# Recognizing an acid-rimmed nonpolar patch on a HigA antitoxin

This site on a bacterial HigA family addiction module antidote protein posed a mixed chemical problem. Nonpolar side chains lay among numerous carboxylates and an arginine, so a partner had to cover a greasy surface without stranding nearby charges. The starting design was a 92-residue helical minibinder.

Target sequence: MDDPITPGEVLLEEYLKPMGVSQNAMARAIGVAPGVINEIVCDRRSITLVLSIRFGAFFGQSDDFWHGLQVECDFRKLAREKKRLTDSIRPASTLGRIKDTS

Starting binder: MSEEERELREEMKALFRRFRELVEEARGNLSPDPARAFIFSSRREFLSMFLSLYLEVVSLRRRARKNGVPEPPSSIPFPEEFQNVFNEALAR

The predicted pose of the binder on its target:
């Protein structure tokens, strides 16, 4: 079973490697602390909307491309757990009237 | 070419067809027509569908690398094509 695709893998394999851009060079170019890009590449840090805006400016993409990618990757990662997360949760439309007991 | 390489190429071709269909649908749905007043929610919905297909492309490219099979040609830059669709819509 293959590990899920992460935004960090996309960043490394589909962008940085083909472009010949180092992680440190990217961090400097977008004004983030050393190691931030490596944490994302290693799937130890999520891409926030603020980071997504910086990535978009660096790569010439929309502000929400990378944040959207993070969300999509997160959804895929949690797909197997969805049943466990939701088994005991009833939709609000199915909640009966809460009876007062006195 | 190996049967595995042939299968990966056919899977990628199918994804490219789905990608093109999505792009053409997005262009039709991102018209500057006033009847489409909910364009921001449509834009985010198309972004999600686009990224779902994009992740499938990335997954197939990973499989190609792992299996020692040539990766699909890079003649169609998928992130650039997505950007072009939304840039056209936002310019209207």
């Amino acid at each position: 079973m293959d590990d899920p695709i992460t935004p960090g893998e996309v960043l490394l394999e589909e962008y940085l490697k083909p472009m010949g851009v180092s992680q440190n060079a990217m961090a400097r170019a977008i004004g983030v602390a050393p190691g931030v890009i490596n944490e994302i590449v290693c799937d130890r840090r999520s891409i926030t909307l603020v980071l997504s805006i910086r990535f978009g400016a660096f790569f010439g993409q929309s502000d929400d491309f990378w944040h959207g990618l993070q969300v999509e990757c997160d959804f895929r990662k949690l797909a197997r757990e969805k049943k466990r997360l939701t088994d005991s949760i009833r939709p609000a439309s199915t909640l009966g009237r809460i009876k007062d007991t006195s | 070419m190996s049967e595995e390489e042939r299968e990966l190429r056919e899977e990628m071709k199918a994804l490219f067809r789905r990608f093109r269909e999505l792009v053409e649908e997005a262009r039709g749905n991102l018209s500057p027509d006033p009847a489409r007043a909910f364009i921001f929610s449509s834009r985010r919905e198309f972004l999600s569908m686009f990224l779902s297909l994009y992740l499938e492309v990335v997954s197939l490219r990973r499989r190609a690398r792992k299996n020692g099979v040539p990766e699909p040609p890079s003649s169609i830059p998928f992130p650039e094509e997505f950007q072009n669709v939304f840039n056209e819509a936002l310019a209207r």

All structures and binding outcomes here were computed, not measured. Each variant was compared with the parent, the best design up to that point. Replacements were always in the binder, chiefly its second helix, and the residues they touched were the target's.

## Leucine 47 to lysine, serine 48 to histidine, leucine 55 to phenylalanine, arginine 62 to tryptophan

Leu47 lay against target Asp64, Ser48 hydrogen-bonded to Glu72, and Leu55 nestled among Ile5, Leu69, Glu72, Cys73 and Arg76. Arg62 touched Ile5, paired with Glu9 and hydrogen-bonded to the Asp3 and Pro4 backbone.

The variant underperformed in silico. His48 and Phe55 kept their partners and Lys47 gained a salt bridge, but Trp62 made only nonpolar contact. Its lost polar bonds were a plausible cost.

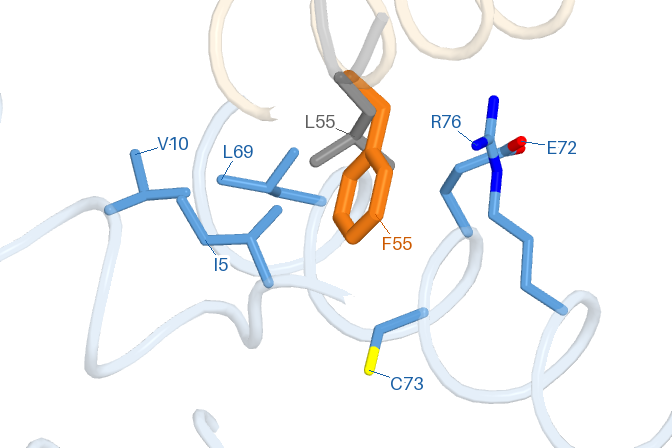
Leucine 55 to phenylalanine near target Ile5, Leu69 and Arg76, with the old side chain gray, the new orange and target residues blue. Here and below, any dashes link polar atoms that lie close in one sampled model; the discussion ignores those that don't recur across predictions.

## Leucine 47 to alanine, glutamate 56 to proline, arginine 61 to tyrosine, glutamine 83 to alanine

Glu56 and Arg61 formed salt bridges with target Arg76 and Glu14. Leu47 touched Asp64, and third-helix Gln83 touched Gln61.

The modelled interaction became much weaker, with no reliable placement. Proline may have disrupted the helix, compounding the removal of two charges.

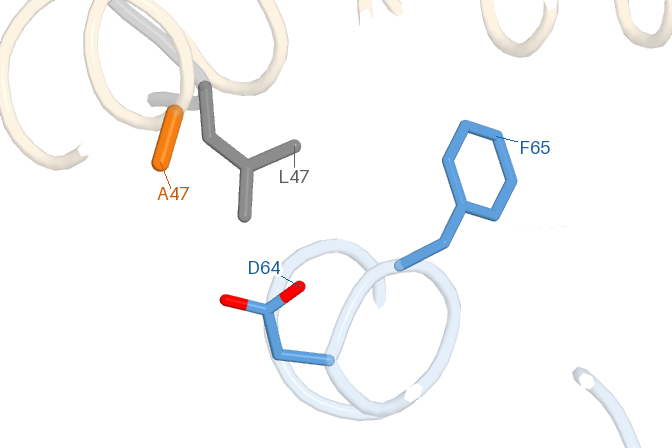
Leucine 47 to alanine, overlaid on the parent's pose near target Asp64 and Phe65.

## Arginine 44 to glutamine, arginine 65 to glutamine

Arg44 had no consistent partner, while Arg65 paired with target Glu9 and rested against Glu13.

The pair was expected to reduce affinity. Gln44 grazed Asp64 and Gln65 disengaged, suggesting that the acidic rim favored a cation.

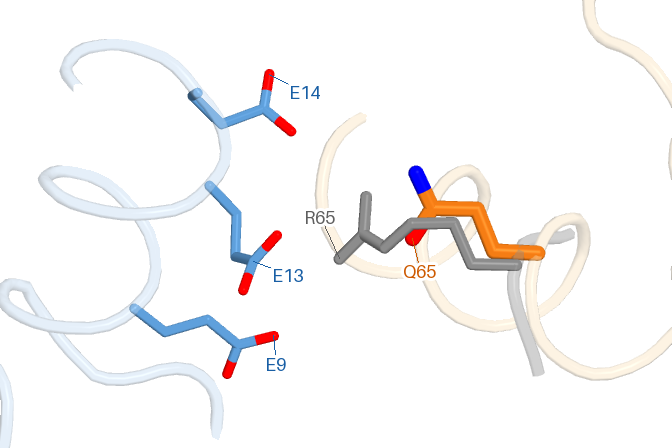
Arginine 65 to glutamine beside target Glu9, Glu13 and Glu14.

## Leucine 55 to lysine, glutamate 56 to glutamine, arginine 62 to histidine, arginine 65 to lysine

Leu55 occupied the pocket by target Ile5 and Leu69, Glu56 paired with Arg76, and both arginines reached Glu9.

Predicted binding weakened sharply, and the pose was uncertain. Burying lysine's charge in a leucine site was one likely penalty.

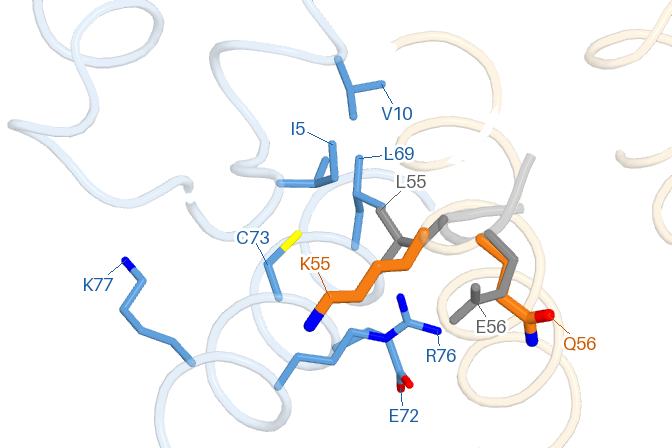
Leucine 55 to lysine and glutamate 56 to glutamine, overlaid on the parent's pose near target Leu69 and Arg76.

## Tyrosine 54 to phenylalanine, leucine 55 to glutamine, glutamate 56 to aspartate, arginine 62 to alanine

Tyr54 touched target Val10, beside Leu55 in its pocket. Glu56 and Arg62 paired with Arg76 and Glu9.

This variant fell far behind in silico. Phe54 added Phe65 and Leu69 contacts and Asp56 kept its bridge. However, Gln55 lost Ile5 and Cys73, and Ala62 reached nothing, probably outweighing any gain.

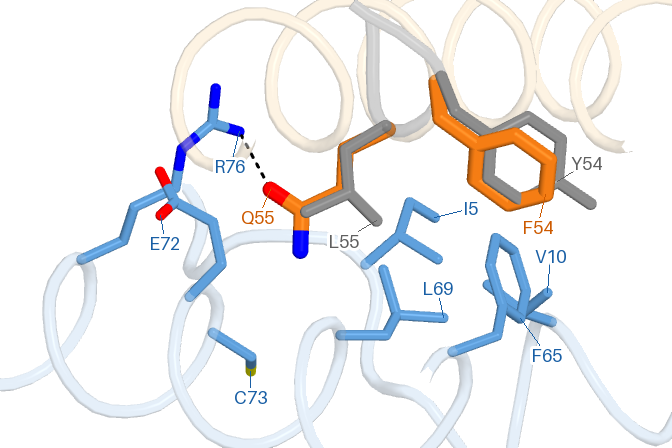
Leucine 55 to glutamine and tyrosine 54 to phenylalanine near target Val10, Phe65 and Leu69.

## Arginine 44 to lysine, leucine 47 to isoleucine, phenylalanine 50 to leucine, glutamate 56 to asparagine

Arg44 was unengaged, Leu47 met target Asp64, Phe50 brushed Phe65, and Glu56 paired with Arg76.

The modelled interaction was essentially unchanged, and the parent stayed. Asn56 hydrogen-bonded to Arg76, so a full charge seemed dispensable there.

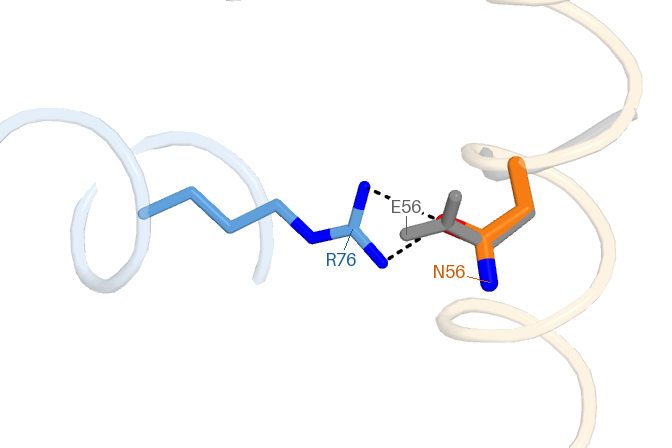
Glutamate 56 to asparagine beside target Arg76.

## Leucine 51 to isoleucine, tyrosine 54 to leucine, leucine 55 to glycine, lysine 66 to methionine

Leu51 covered target Phe65, Gly68 and Leu69, Tyr54 met Val10, Leu55 filled its pocket, and Lys66 paired with Asp2.

These replacements were expected to hurt greatly, and no dependable pose emerged. Glycine presumably emptied the pocket and loosened the helix.

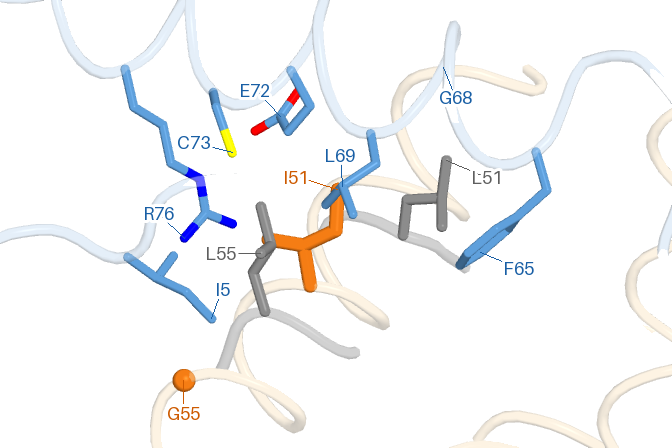
Leucine 51 to isoleucine and leucine 55 to glycine near target Phe65, Leu69 and Cys73.

## Serine 48 to arginine, tyrosine 54 to phenylalanine, valine 69 to glutamate, serine 74 to proline

Ser48 hydrogen-bonded to target Glu72 and Tyr54 touched Val10. The binder's loop residues Val69 and Ser74 had no steady partners.

The variant outperformed in silico and became the parent, carrying all four replacements forward. Phe54 reached Val10, Phe65 and Leu69, while Arg48 only skimmed Glu72 and Glu56 lost its bridge. Shedding the hydroxyl may have suited the nonpolar patch, although that replacement was not isolated.

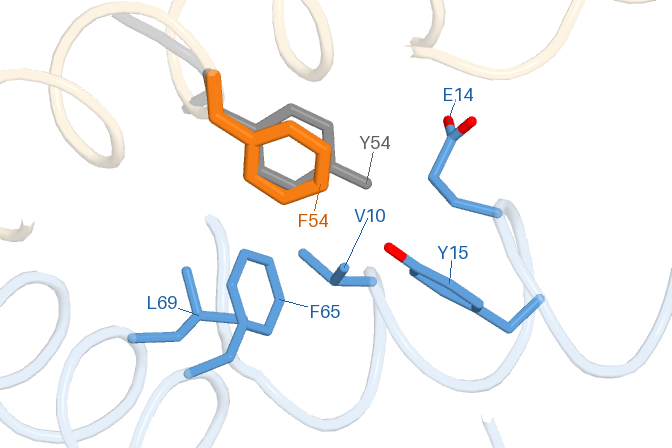
Tyrosine 54 to phenylalanine near target Val10, Phe65 and Leu69.

## Serine 59 to asparagine, arginine 61 to serine

Ser59 grazed target Ile5, while Arg61 lay along Glu14 and paired with its carboxylate.

A large drop in affinity was predicted. Asn59 remained marginal and Ser61 offered Glu14 only a hydrogen bond, probably a poor substitute for a long, charged side chain.

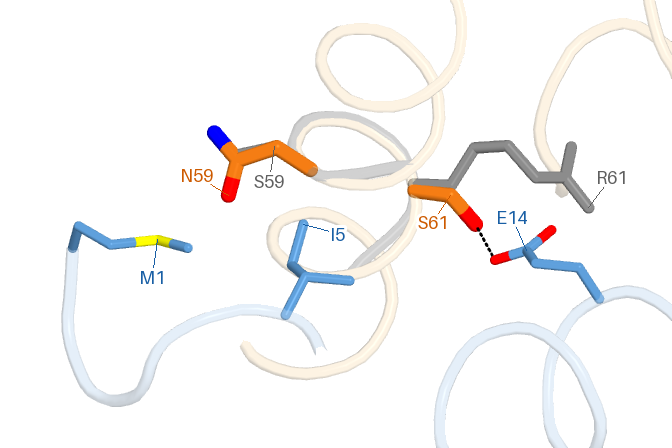
Arginine 61 to serine and serine 59 to asparagine near target Glu14 and Ile5.

## Arginine 61 to phenylalanine, arginine 65 to tyrosine

In this parent, both arginines paired with target Glu14, and Arg65 also with Glu13.

The variant badly underperformed in silico and could not be placed reliably. Neutral rings presumably left the clustered carboxylates without counter-charges.

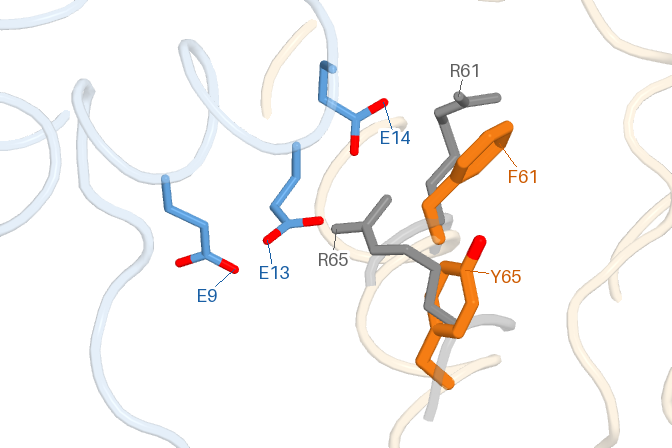
Arginine 65 to tyrosine and arginine 61 to phenylalanine near target Glu9, Glu13 and Glu14.

## Arginine 43 to glutamine, arginine 61 to tyrosine

These arginines formed salt bridges with target Asp64 and Glu14, respectively.

The modelled interaction grew weaker. Gln43 scarcely reached Asp64, and Tyr61 merely leaned on Glu14. Either lost ion pair could have been responsible.

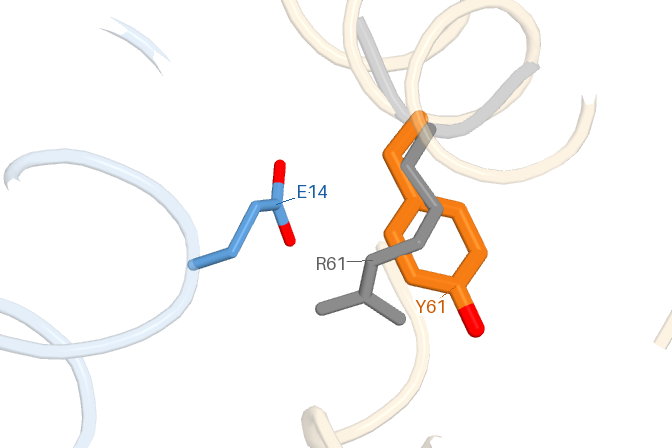
Arginine 61 to tyrosine beside target Glu14.

## Phenylalanine 50 to leucine, leucine 51 to valine

Both residues touched target Phe65, and Leu51 also covered Gly68 and Leu69.

Predicted affinity held level, so the parent was retained. Leu50 withdrew, but Val51 kept leucine's partners and added Glu72, suggesting that a smaller aliphatic group sufficed.

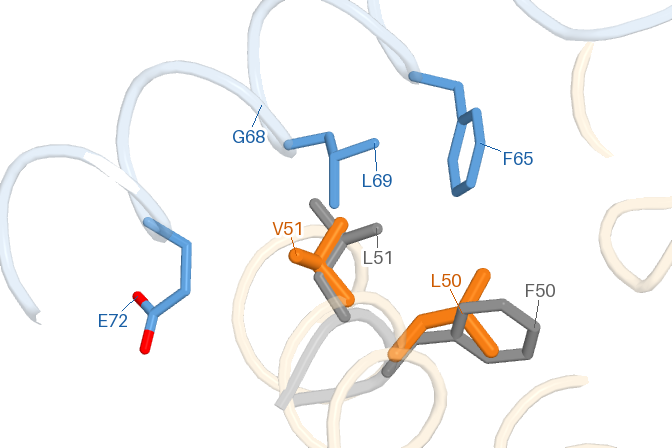
Leucine 51 to valine and phenylalanine 50 to leucine near target Phe65, Gly68 and Leu69.

## Arginine 48 to lysine, arginine 62 to isoleucine

Arg48 brushed target Glu72, while Arg62 engaged Glu9 and the Asp3 backbone.

The replacements were expected to hurt. Lys48 had no steady partner, and Ile62 rested against Glu9 and Glu13. Setting hydrocarbon against carboxylates was the likelier cost.

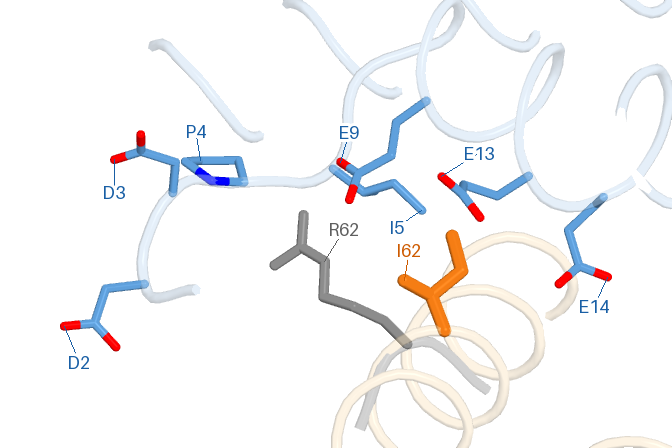
Arginine 62 to isoleucine near target Asp3, Glu9 and Glu13.

## Serine 41 to glutamate, serine 59 to glycine

Ser41 made no lasting contact, and Ser59 only skimmed target Ile5.

In silico the variant matched the parent, which was kept. Both positions remained peripheral, and the return of Glu56's bridge to Arg76 brought no evident benefit.

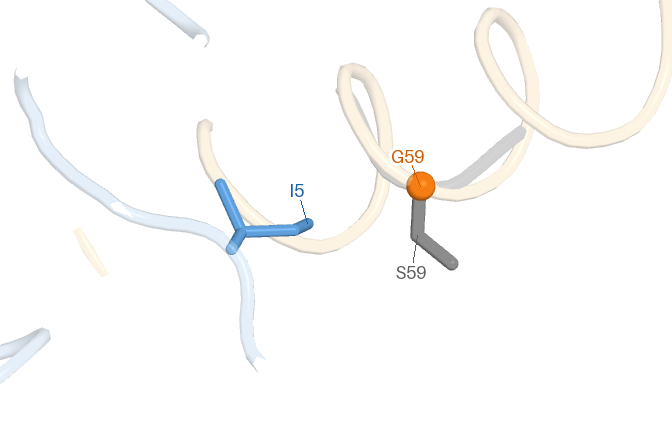
Serine 59 to glycine beside target Ile5.

## Serine 75 to alanine, proline 79 to alanine

In the third helix, Ser75 was unengaged and Pro79 touched target Phe65.

The pair was expected to enhance affinity, and this variant became the parent. Ala75 grazed Glu14 and Ala79 kept Phe65. Elsewhere, Arg43 gained a hydrogen bond to Ser62, and Ser52 and Glu56 regained bonds to Arg76. The local contacts explained little, but alanine may have steadied the helix.

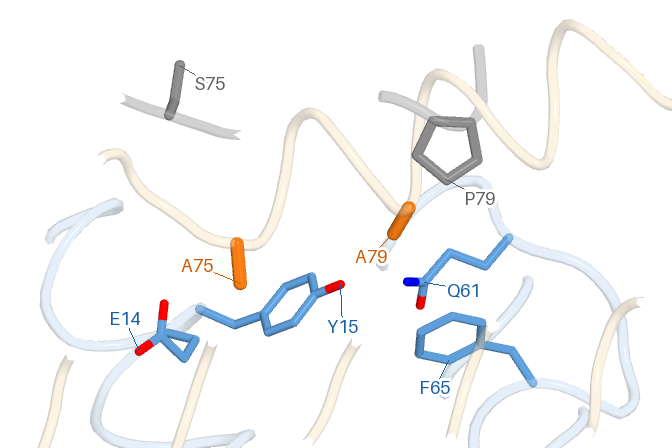
Proline 79 to alanine and serine 75 to alanine near target Phe65 and Glu14, with the old binder overlaid on the new pose.

## Arginine 43 to isoleucine, arginine 61 to lysine

Arg43 engaged target Ser62 and Asp64, while Arg61 paired with Glu14.

Modelled binding weakened. Lys61 preserved its bridge whereas Ile43 lost both partners, which pointed toward position 43 without excluding a cost from lysine.

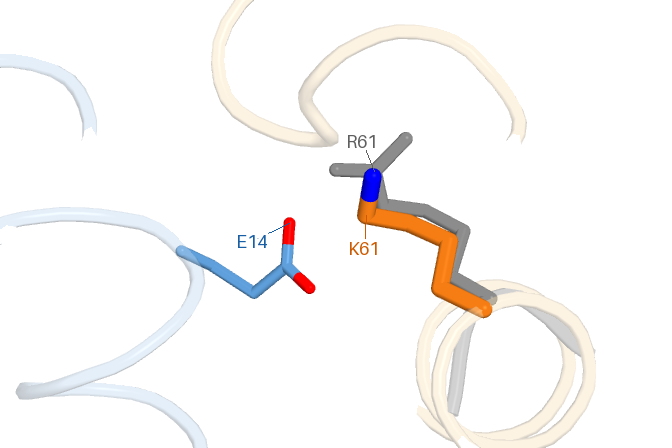
Arginine 61 to lysine beside target Glu14.

## Leucine 47 to glutamate, leucine 55 to glutamate, arginine 61 to histidine, arginine 62 to isoleucine

Leu47 touched target Asp64 and Phe65, Leu55 held its pocket, and the arginines paired with Glu14 and Glu9.

This set was expected to reduce affinity steeply. Glu55 paired with Arg76, but Glu47 disengaged and both arginine bridges vanished. Adding negative charge while removing positive probably clashed with the acidic surface.

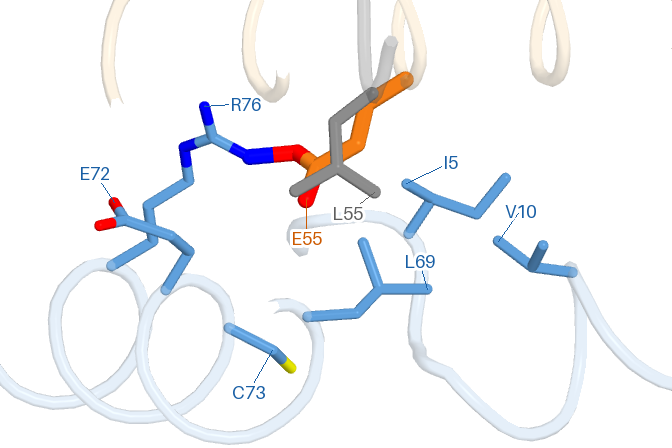
Leucine 55 to glutamate near target Ile5, Leu69 and Arg76.

## Leucine 47 to lysine, leucine 51 to tryptophan, leucine 55 to aspartate, arginine 65 to tyrosine

The leucines spanned the patch from target Asp64 to Arg76, and Arg65 paired with Glu9 and Glu14.

The modelled interaction was far weaker, with no trustworthy pose. Tryptophan may have crowded the surface at Gly68, while aspartate put charge into the pocket.

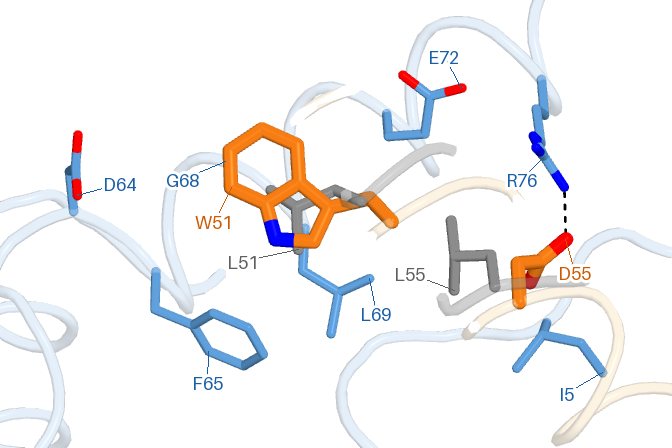
Leucine 55 to aspartate and leucine 51 to tryptophan near target Gly68, Leu69 and Glu72.

## What the target favored

The best design was the Ala75 and Ala79 variant, which also inherited Arg48, Phe54, Glu69 and Pro74. It far outperformed the starting binder in silico, with a confidently predicted interface.

Final binder: MSEEERELREEMKALFRRFRELVEEARGNLSPDPARAFIFSSRREFLRMFLSLFLEVVSLRRRARKNGEPEPPPAIPFAEEFQNVFNEALAR

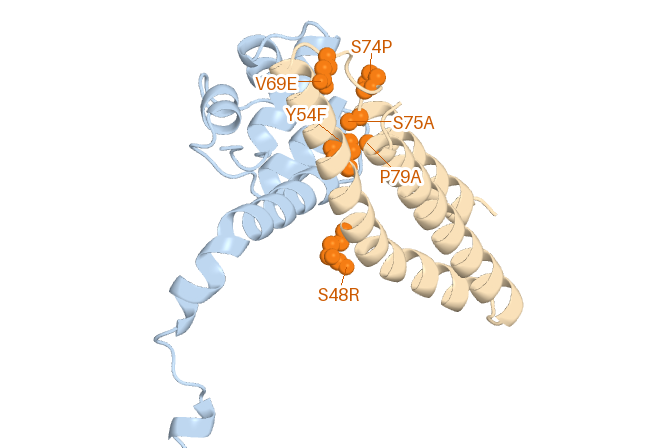
The final complex, with the target pale blue, the binder pale orange and side chains differing from the start as orange spheres.

The predictions favored a nonpolar stripe of binder Leu51, Phe54, Leu55 and Val58 over target Ile5, Val10, Phe65 and Leu69, flanked by Leu47 and third-helix Ile76 and Ala79. Valine was tolerated at 51. Every variant replacing Leu55 fared worse, although each carried other changes.

Around that stripe, they favored binder arginines: 43 facing target Asp64, 61 facing Glu14, 62 facing Glu9 and the nearby backbone, and 65 facing the glutamate cluster. Binder Ser52 and Glu56 met target Arg76, with asparagine also accepted at 56. The changes to avoid, by these predictions, were neutral residues in place of those arginines, and charge, polarity or a cavity at position 55.